Client: The target is a DUF488 domain-containing protein: MSAKVPNTNVRLKRAYETPAADDGARILVDRLWPRAVSKQALALDKWMKDIAPSTGLRRWFEHDPGRWHEFCRRYAAEVQEHQDLLDELRARARKGRITLVFSARDEVHNDAVALRDFILHGLADREDAKVQRK

The starting nanobody, numbered sequentially along the chain, is: EVQLVESGGGLVQAGGSLRLSCAASGFTSIIRFADWYRQAPGKQRVVVASIYLDGGPLYSNSVKGRFTISRDNAKNTVYLQMNSLKPEDTAVYYCAALSSLSIRSLGGYWGQGTQVTVSS

The two are predicted to dock like this:
């Protein structure tokens, strides 16, 4: 059985929220540095800019509700080209909590939310949980 | 064939409650993301709430504390419990769902919408 990533081990926080002691490894997943936030304020363990969506994909999406699901598919395809980075995130999250730091104003539909799903559940289609335990 | 069917809308007085349902059929993979959106007349459709495979819901600020999204995987149904309704909640409510991350899959699926009208 491949090691499952506990869902509580992948936290999401906006860059403008105060870091907490229990955030674990703090990883910035934006391509660009958040505006008006110092390095000290972010308290990052890593800036993984290459896991972020391409600039073209981000501009195409622009948080349009009609594009959210297609964004998730296109972003998943981009993350497949960085499987080493996804594997690193999964390995870290198996060992302890990680916090994905992002700057998007839309806290419901953003790339960090999609990336959390990819970390927890992989990129392949998921069958019913009962079937997947085998 | 994939279908999403919303129900549970209606007319309610301010302060009242409604429960919306989104019945999903025809999906061959587990739903990874399900969302409720709303669209007021003449306005853009906006997200209200999202729920994920592991049940970690997210809400827009305008509905936090008043609305609850949930899912019943056995019935393949997503719900939106709306409490303390306000006239500004008046809109057509749509559900949407995503089960496959394959770029070769069809796009996301949307229901036809259910009208919620909140009178003062």
């Amino acid at each position: 059985m491949s090691a499952k990533v506990p869902n509580t081990n992948v936290r999401l926080k906006r860059a403008y929220e105060t870091p907490a002691a229990d955030d674990g490894a703090r990883i910035l997943v934006d391509r660009l540095w958040p505006r008006a936030v110092s390095k000290q304020a972010l308290a990052l363990d890593k800036w993984m800019k290459d896991i972020a969506p391409s600039t073209g994909l981000r501009r195409w999406f622009e948080h349009d509700p009609g594009r959210w699901h297609e964004f998730c598919r296109r972003y998943a395809a981009e993350v497949q080209e960085h499987q080493d980075l996804l594997d690193e995130l999964r390995a870290r999250a198996r060992k302890g909590r990680i916090t994905l730091v992002f700057s998007a104003r839309d806290e419901v539909h953003n790339d960090a939310v999609a990336l959390r799903d990819f970390i927890l559940h992989g990129l392949a289609d998921r069958e019913d949980a009962k079937v997947q335990r085998k | 064939e994939v279908q999403l069917v919303e129900s549970g809308g209606g007319l309610v007085q301010a302060g009242g409650s409604l429960r919306l349902s989104c019945a999903a059929s025809g999906f061959t993979s587990i739903i990874r993301f399900a969302d409720w959106y709303r669209q007021a007349p003449g306005k853009q459709r906006v997200v209200v709430a999202s729920i994920y495979l592991d049940g970690g819901p997210l809400y827009s600020n305008s509905v936090k504390g008043r609305f609850t999204i949930s899912r019943d995987n056995a019935k393949n149904t997503v719900y939106l419990q709306m409490n303390s309704l306000k006239p500004e909640d008046t809109a057509v409510y749509y559900c949407a769902a995503l089960s496959s991350l394959s770029i070769r899959s069809l796009g996301g699926y949307w229901g036809q919408g259910t009208q919620v009208t909140v009178s003062s």

Consultant: All structures and binding effects here are computed predictions, not experimental measurements.

Client: What does I30E do in the binder's CDR1?

Consultant: Ile30 rests against target Arg126, and their backbones share a hydrogen bond. The calculation strongly disfavors the substitution and finds no reliable pose, so the starting design remains the template. The new negative charge may be repelled by the target's nearby Asp125 and Glu127.

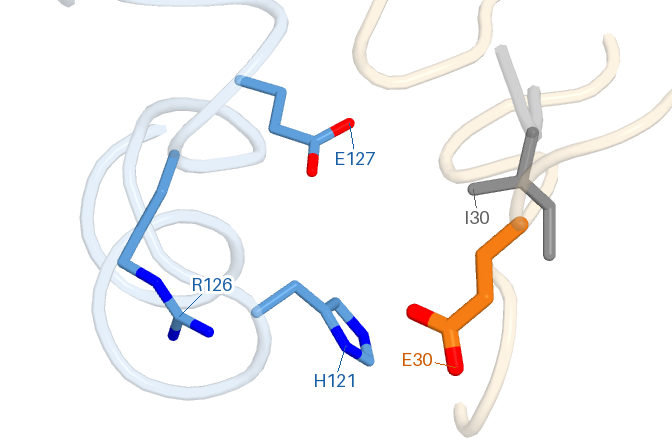
I30E is shown with the old side chain in gray, the new one in orange, and target His121, Arg126 and Glu127 in blue. The close-ups each come from a single predicted structure, whose polar contacts are dashed; the text goes by what most predictions agree on, which may be fewer bonds.

Client: What about L98S with I103P, in CDR3?

Consultant: Leu98 lies against target His69, while Ile103 only grazes target Arg73 and Ala77. This design is heavily disfavored and cannot be placed with confidence. Lost packing or an altered loop shape could be responsible, but the two effects cannot be separated.

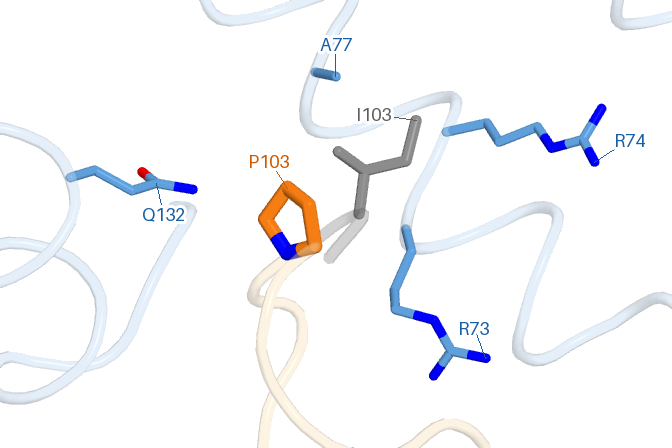
I103P is shown with target Arg73, Arg74 and Ala77.

Client: And I30W, R32L and F33H together?

Consultant: Ile30 touches target Arg126. Arg32 forms a salt bridge with target Asp117 and hydrogen-bonds to the target backbone at Gly122 and Ala124, while Phe33 meets target Cys72 and Asp117. The combination is strongly disfavored, with no dependable pose. Leucine cannot reproduce arginine's polar contacts, a plausible cause, though the other substitutions may contribute.

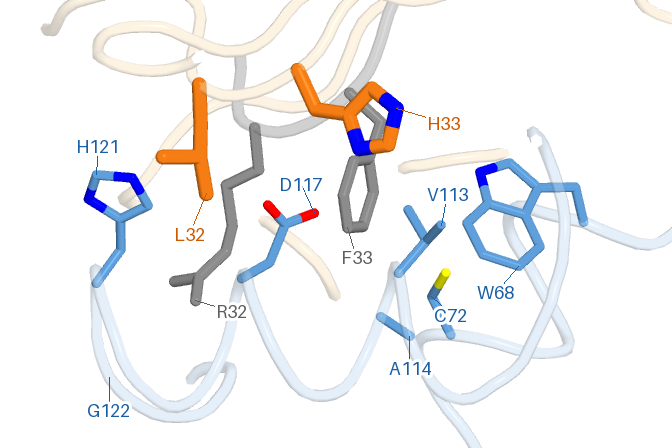
F33H and R32L appear with target Trp68, Cys72, Asp117 and Gly122.

Client: How does Y52F fare in CDR2?

Consultant: Tyr52 hydrogen-bonds to the backbone of target Val108 and packs against target Val113. The calculation strongly favors phenylalanine, and this design becomes the template. The ring now contacts target Val113, Arg116 and Asp117. Binder Asp54 gains a hydrogen bond to target Asn7, and binder Leu98 reaches target Cys72. Without a hydroxyl to satisfy, the ring probably settles better against the target helix.

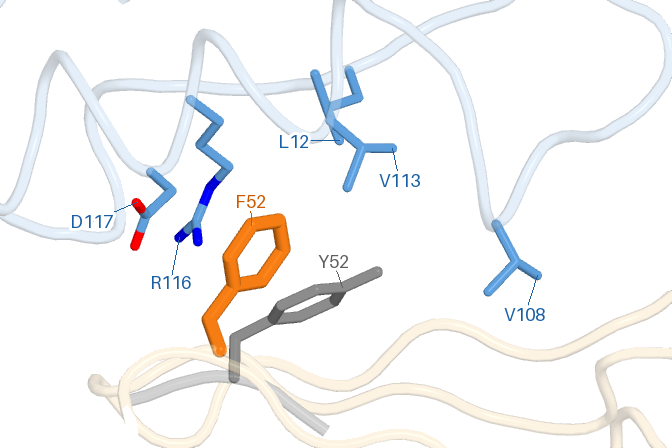
Y52F is shown with target Val108, Val113, Arg116 and Asp117.

Client: What happens with D35L and S99R?

Consultant: Asp35, in CDR1, hydrogen-bonds to target His69 and His109; Ser99, in CDR3, just brushes target Asp125. The pair is disfavored by a wide margin, and no trustworthy pose emerges. Leucine cannot accept hydrogen bonds from the histidines, which likely matters, although the bulky arginine could also interfere.

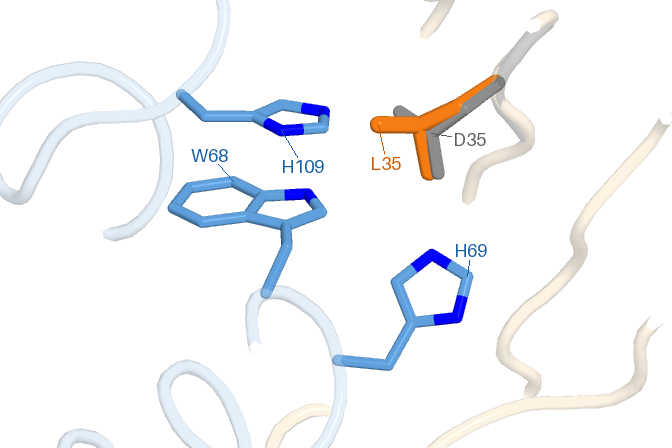
D35L, laid onto the template's pose, appears with target Trp68, His69 and His109.

Client: And S100T with S105M, both in CDR3?

Consultant: Ser100 hydrogen-bonds to target Asp125, and Ser105 lightly touches target Arg73. The calculation strongly disfavors this design. Thr100 holds no stable contact, Met105 remains marginal, and binder Leu98 loses target Cys72. Threonine's extra methyl may disturb the loop, but its effect is not isolated.

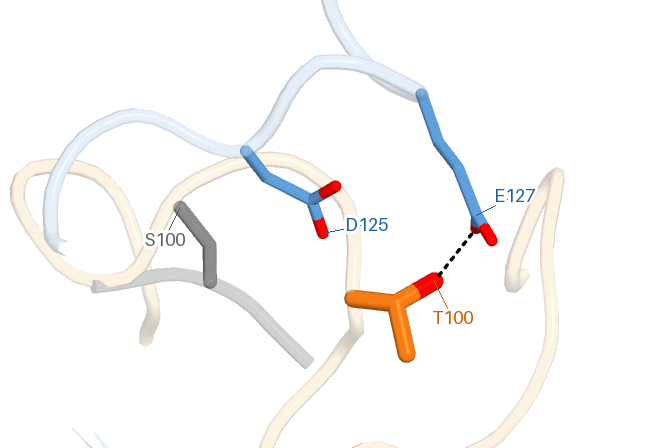
S100T is shown with target Asp125 and Glu127, with the old binder laid onto the new pose.

Client: What about F33H with S100G?

Consultant: In this template, Phe33 sits against target Trp68 and Val113, and Ser100 bonds to target Asp125. The calculation is essentially indifferent, so the template stays. His33 packs and hydrogen-bonds with target Trp68, while Gly100 loses the serine's bond. Backbone hydrogen bonds appear from binder Asp54 to target His121 and from binder Ser105 to target Arg73, perhaps offsetting that loss and some reduced packing.

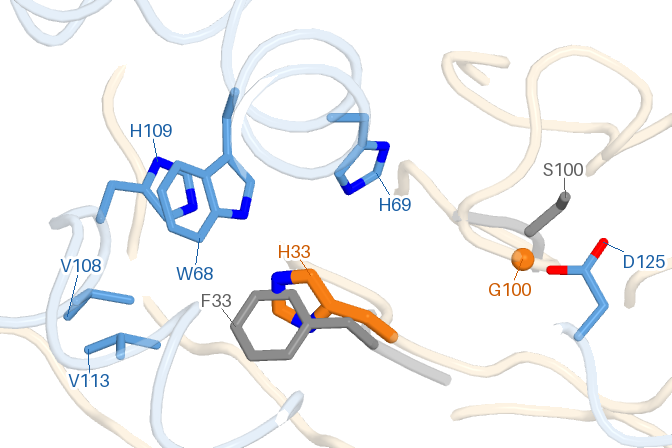
F33H and S100G appear with target Trp68, Val113 and Asp125.

Client: How do I30P, F33I and L58A do together?

Consultant: Ile30 now only skims target Glu127, Phe33 contacts target Trp68 and Val113, and Leu58 in CDR2 covers target Val108 and Val113. This set is strongly disfavored. Pro30 has no lasting contact, Ile33 shifts to target Cys72, and Ala58 keeps only target Val108. Reduced nonpolar cover over target Val113 may explain the result.

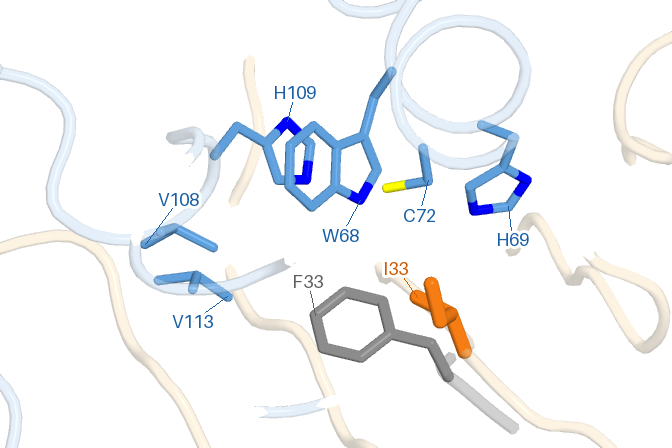
F33I is shown with target Trp68, Cys72 and Val113.

Client: And Y59M alone?

Consultant: Tyr59, in CDR2, makes only glancing contact with target Val108. Methionine is disfavored by the calculation. It touches that valine just as lightly, so its own contacts do not explain the outcome. The effect may be indirect: binder Phe52 loses target Arg116 and binder Leu98 loses target Cys72, although binder Asp54 gains target His121.

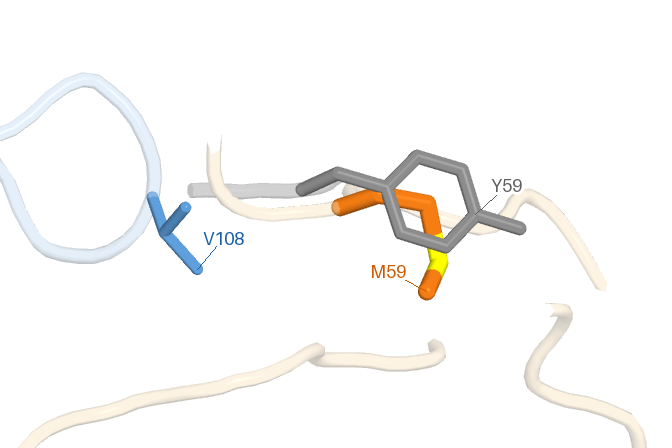
Y59M is shown beside target Val108.

Client: What does L101F do in CDR3?

Consultant: Leu101 nestles among target Cys72, Ala76, Phe118 and Leu123, and its backbone hydrogen-bonds to target Asp125. The calculation disfavors the substitution. Phe101 picks up target Arg73 but gives up target Leu123 and the backbone bond. This largely nonpolar patch seems to fit leucine better than a larger, flat ring.

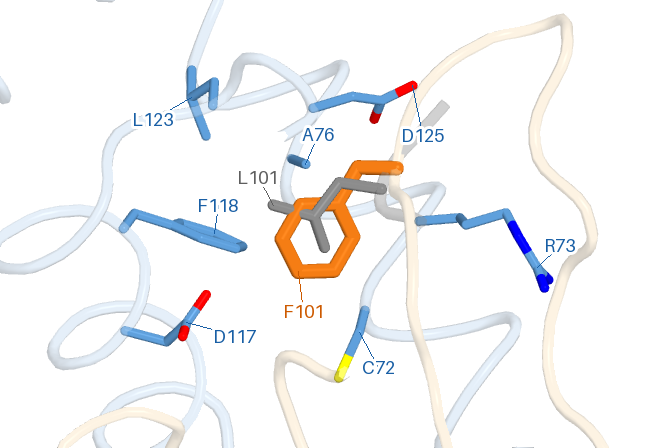
L101F appears among target Cys72, Arg73, Ala76, Phe118 and Leu123.

Client: What about G56F with L98M?

Consultant: Gly56, in CDR2, has no consistent target contact, and Leu98 lies against target His69 and Cys72. The pair is favored and carried forward as the template. Phe56 reaches target Leu12 and Arg116, and Met98 contacts target His69 and Arg73, while binder Phe52 loses target Arg116 and Asp117. Burying more surface under the new ring is a plausible benefit, but methionine may share the credit.

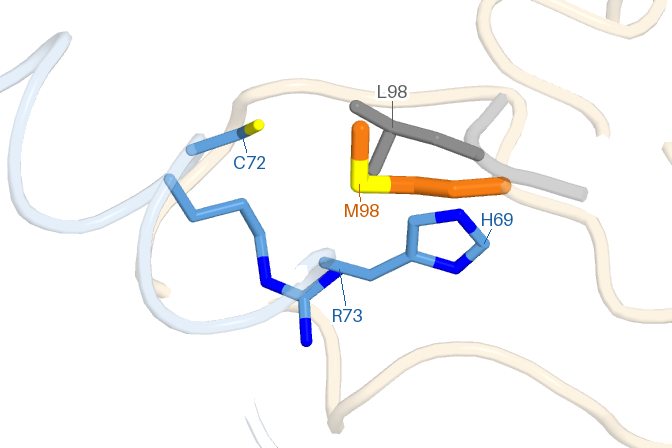
L98M is shown with target His69, Cys72 and Arg73.

Client: How about S29F, F33I and M98I?

Consultant: Ser29, in CDR1, has no steady partner. Phe33 touches target His69, Cys72 and Asp117, and Met98 touches target His69 and Arg73. The design comes out about level, leaving the template unchanged. Phe29 finds no partner either, Ile33 keeps only target Cys72, and Ile98 preserves methionine's contacts. A new hydrogen bond from binder Ser102 to target Asp128 may balance losses such as binder Ser50's bond to target His109.

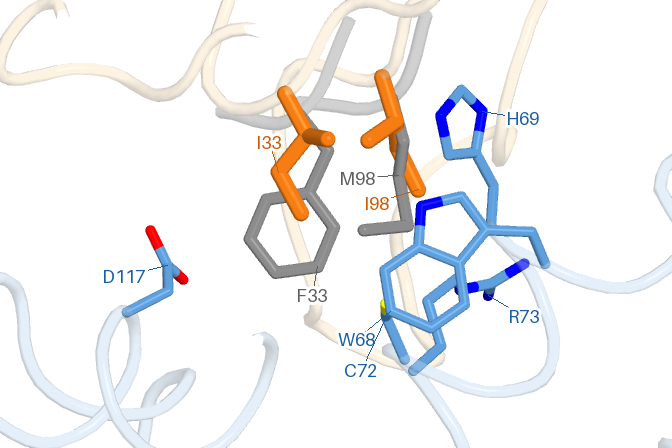
F33I and M98I appear with target His69, Cys72, Arg73 and Asp117.

Client: And M98I by itself?

Consultant: Met98 again starts against target His69 and Arg73. Isoleucine is neither favored nor disfavored, so the template keeps methionine. Ile98 touches the same residues, suggesting that either nonpolar shape serves here.

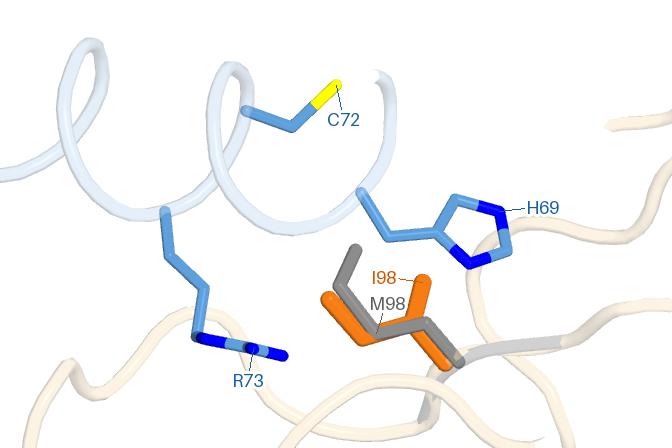
M98I is shown with target His69, Cys72 and Arg73.

Client: What happens with I30P, M98T and I103P?

Consultant: Ile30 has no persistent contact in this template, Met98 meets target His69 and Arg73, and Ile103 leans on that same arginine. The calculation favors this design, which becomes the template. Thr98 hydrogen-bonds to target His69, the backbone of Pro103 accepts a hydrogen bond from target Arg73, and Pro30 grazes target Arg126. The new bonds and stiffer loops may both help. Each proline also appeared in a disfavored design, as did a hydroxyl at binder position 98, so context probably matters.

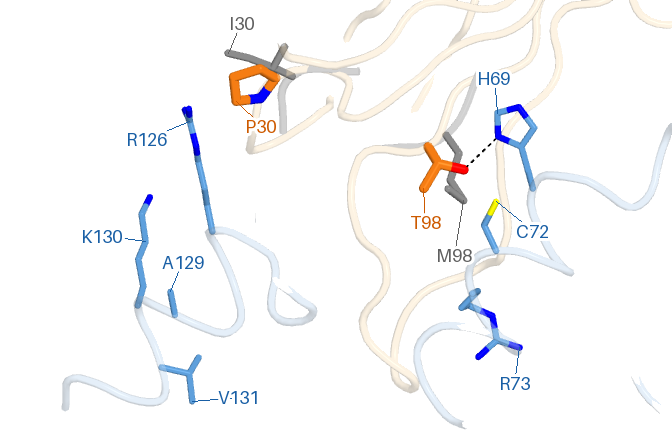
M98T and I30P appear with target His69, Arg73 and Arg126.

Client: What does A97Q do at the base of CDR3?

Consultant: Ala97 scarcely touches target His69. Glutamine is strongly disfavored. It makes no stable target contact and the pose shifts: binder Phe33 and Ala96 lose target His69, and binder Leu101 loses target Ala76. There may be too little room here for a larger side chain.

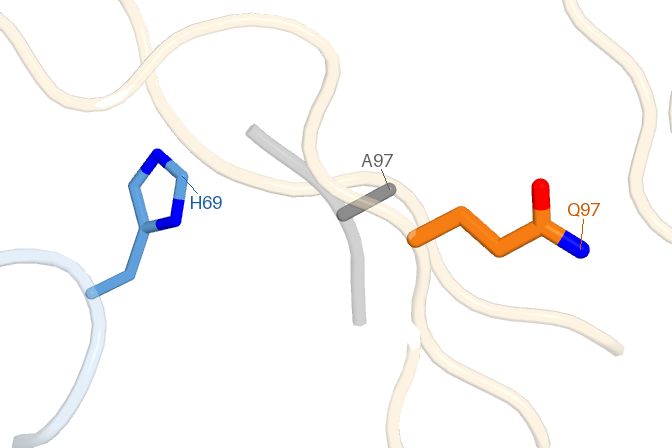
A97Q is shown with target His69.

Client: And R32V, A97Y and S105D?

Consultant: Arg32 forms its salt bridge with target Asp117, packs against target His121 and bonds to the backbone of target Gly122. Ala97 and Ser105 brush target His69 and Arg73, respectively. The calculation heavily disfavors the design and gives no reliable placement. Losing the salt bridge and crowding binder position 97 are both plausible causes.

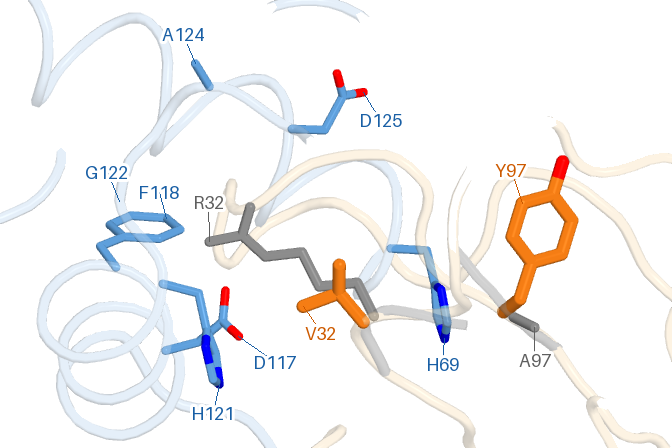
R32V and A97Y, laid onto the template's pose, appear with target His69, Asp117, His121 and Gly122.

Client: How do A97Y, L101V and P103D fare?

Consultant: Ala97 skims target His69, Leu101 packs against target Cys72, Arg73, Ala76 and Phe118, and Pro103's backbone bonds to target Arg73. This combination is disfavored by a large margin. Tyr97 has no steady contact, Val101 hardly reaches the patch, and Asp103's backbone bonds to target His69, which loses its bond to binder Asp35. Valine is probably too short and tyrosine too bulky, though neither is isolated.

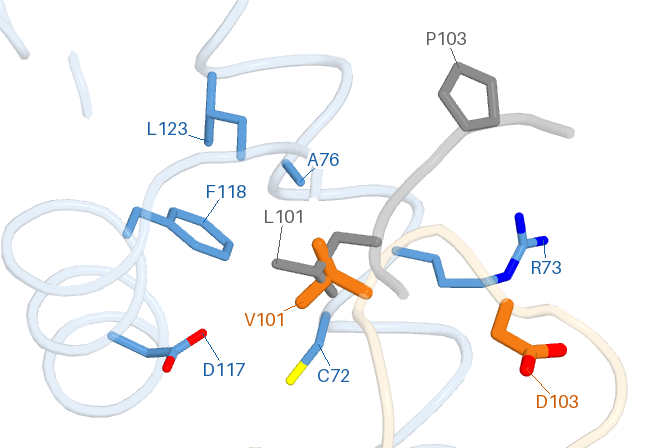
L101V and P103D appear with target Cys72, Arg73, Ala76 and Phe118.

Client: What about T28N, A97T and S102K?

Consultant: Thr28, in CDR1, grazes target Glu127, Ala97 grazes target His69, and Ser102 hydrogen-bonds to target Asp128. The calculation strongly disfavors the set. Asn28 has no stable contact and Thr97 stays marginal. Lys102 touches target Asp125 and forms a salt bridge with target Asp128, but binder Arg104 loses its own bridge there, and binder Pro103 loses its bond to target Arg73. Lysine may merely displace an existing partner, while threonine may crowd the loop's base.

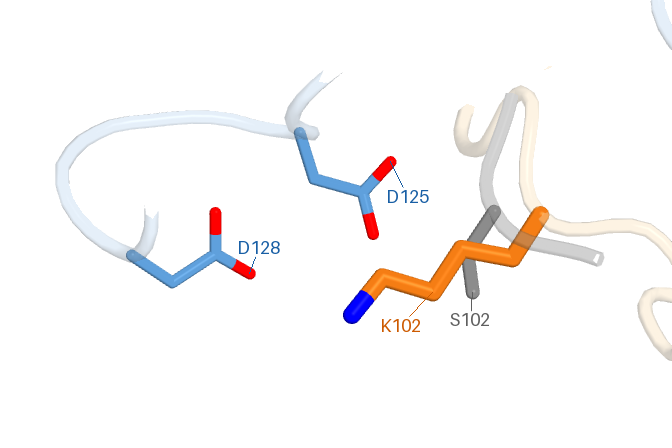
S102K is shown with target Asp125 and Asp128.

Client: Which design is best overall?

Consultant: It is the template carrying I30P, Y52F, G56F, L98T and I103P. The calculation strongly favors it over the start, and its interface is predicted with confidence.

Its sequence is: EVQLVESGGGLVQAGGSLRLSCAASGFTSPIRFADWYRQAPGKQRVVVASIFLDGFPLYSNSVKGRFTISRDNAKNTVYLQMNSLKPEDTAVYYCAATSSLSPRSLGGYWGQGTQVTVSS

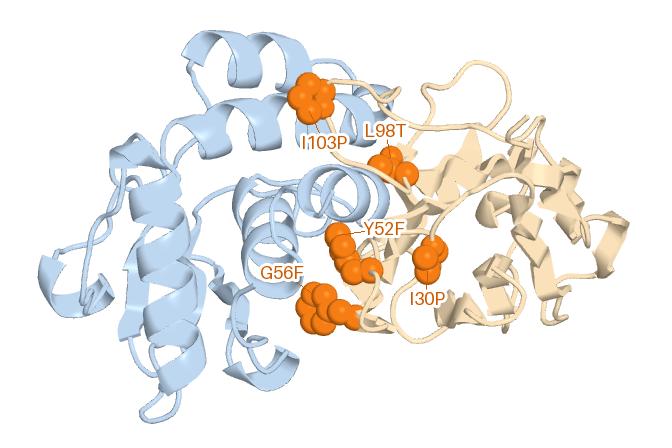
The whole final complex shows the target in pale blue and the binder in pale orange, with side chains that differ from the start as orange spheres.

Client: What does this target want from a binder?

Consultant: The predictions favor polar anchors in CDR1: binder Arg32 paired with target Asp117, and binder Asp35 bonded to target His69 and His109. In CDR2 they favor nonpolar cover, with binder Phe52 on target Val113, binder Phe56 on target Leu12 and Arg116, and binder Leu58 on target Val108 and Val113. Of these, only Phe52 has its benefit isolated.

In CDR3, they favor leucine at position 101, fitted against target Cys72, Ala76 and Phe118. Around it, binder Thr98 bonds to target His69, binder Ser100 to target Asp125, binder Pro103's backbone to target Arg73, and binder Ser102 and Arg104 to target Asp128. Binder positions 33 and 98 accept some variety, depending on context.

The binder substitutions disfavored on their own are glutamate at 30, methionine at 59, glutamine at 97 and phenylalanine at 101. With less certainty, the combined designs argue against removing the CDR1 anchors, shortening Leu58 or Leu101, or putting other residues larger than alanine at 97.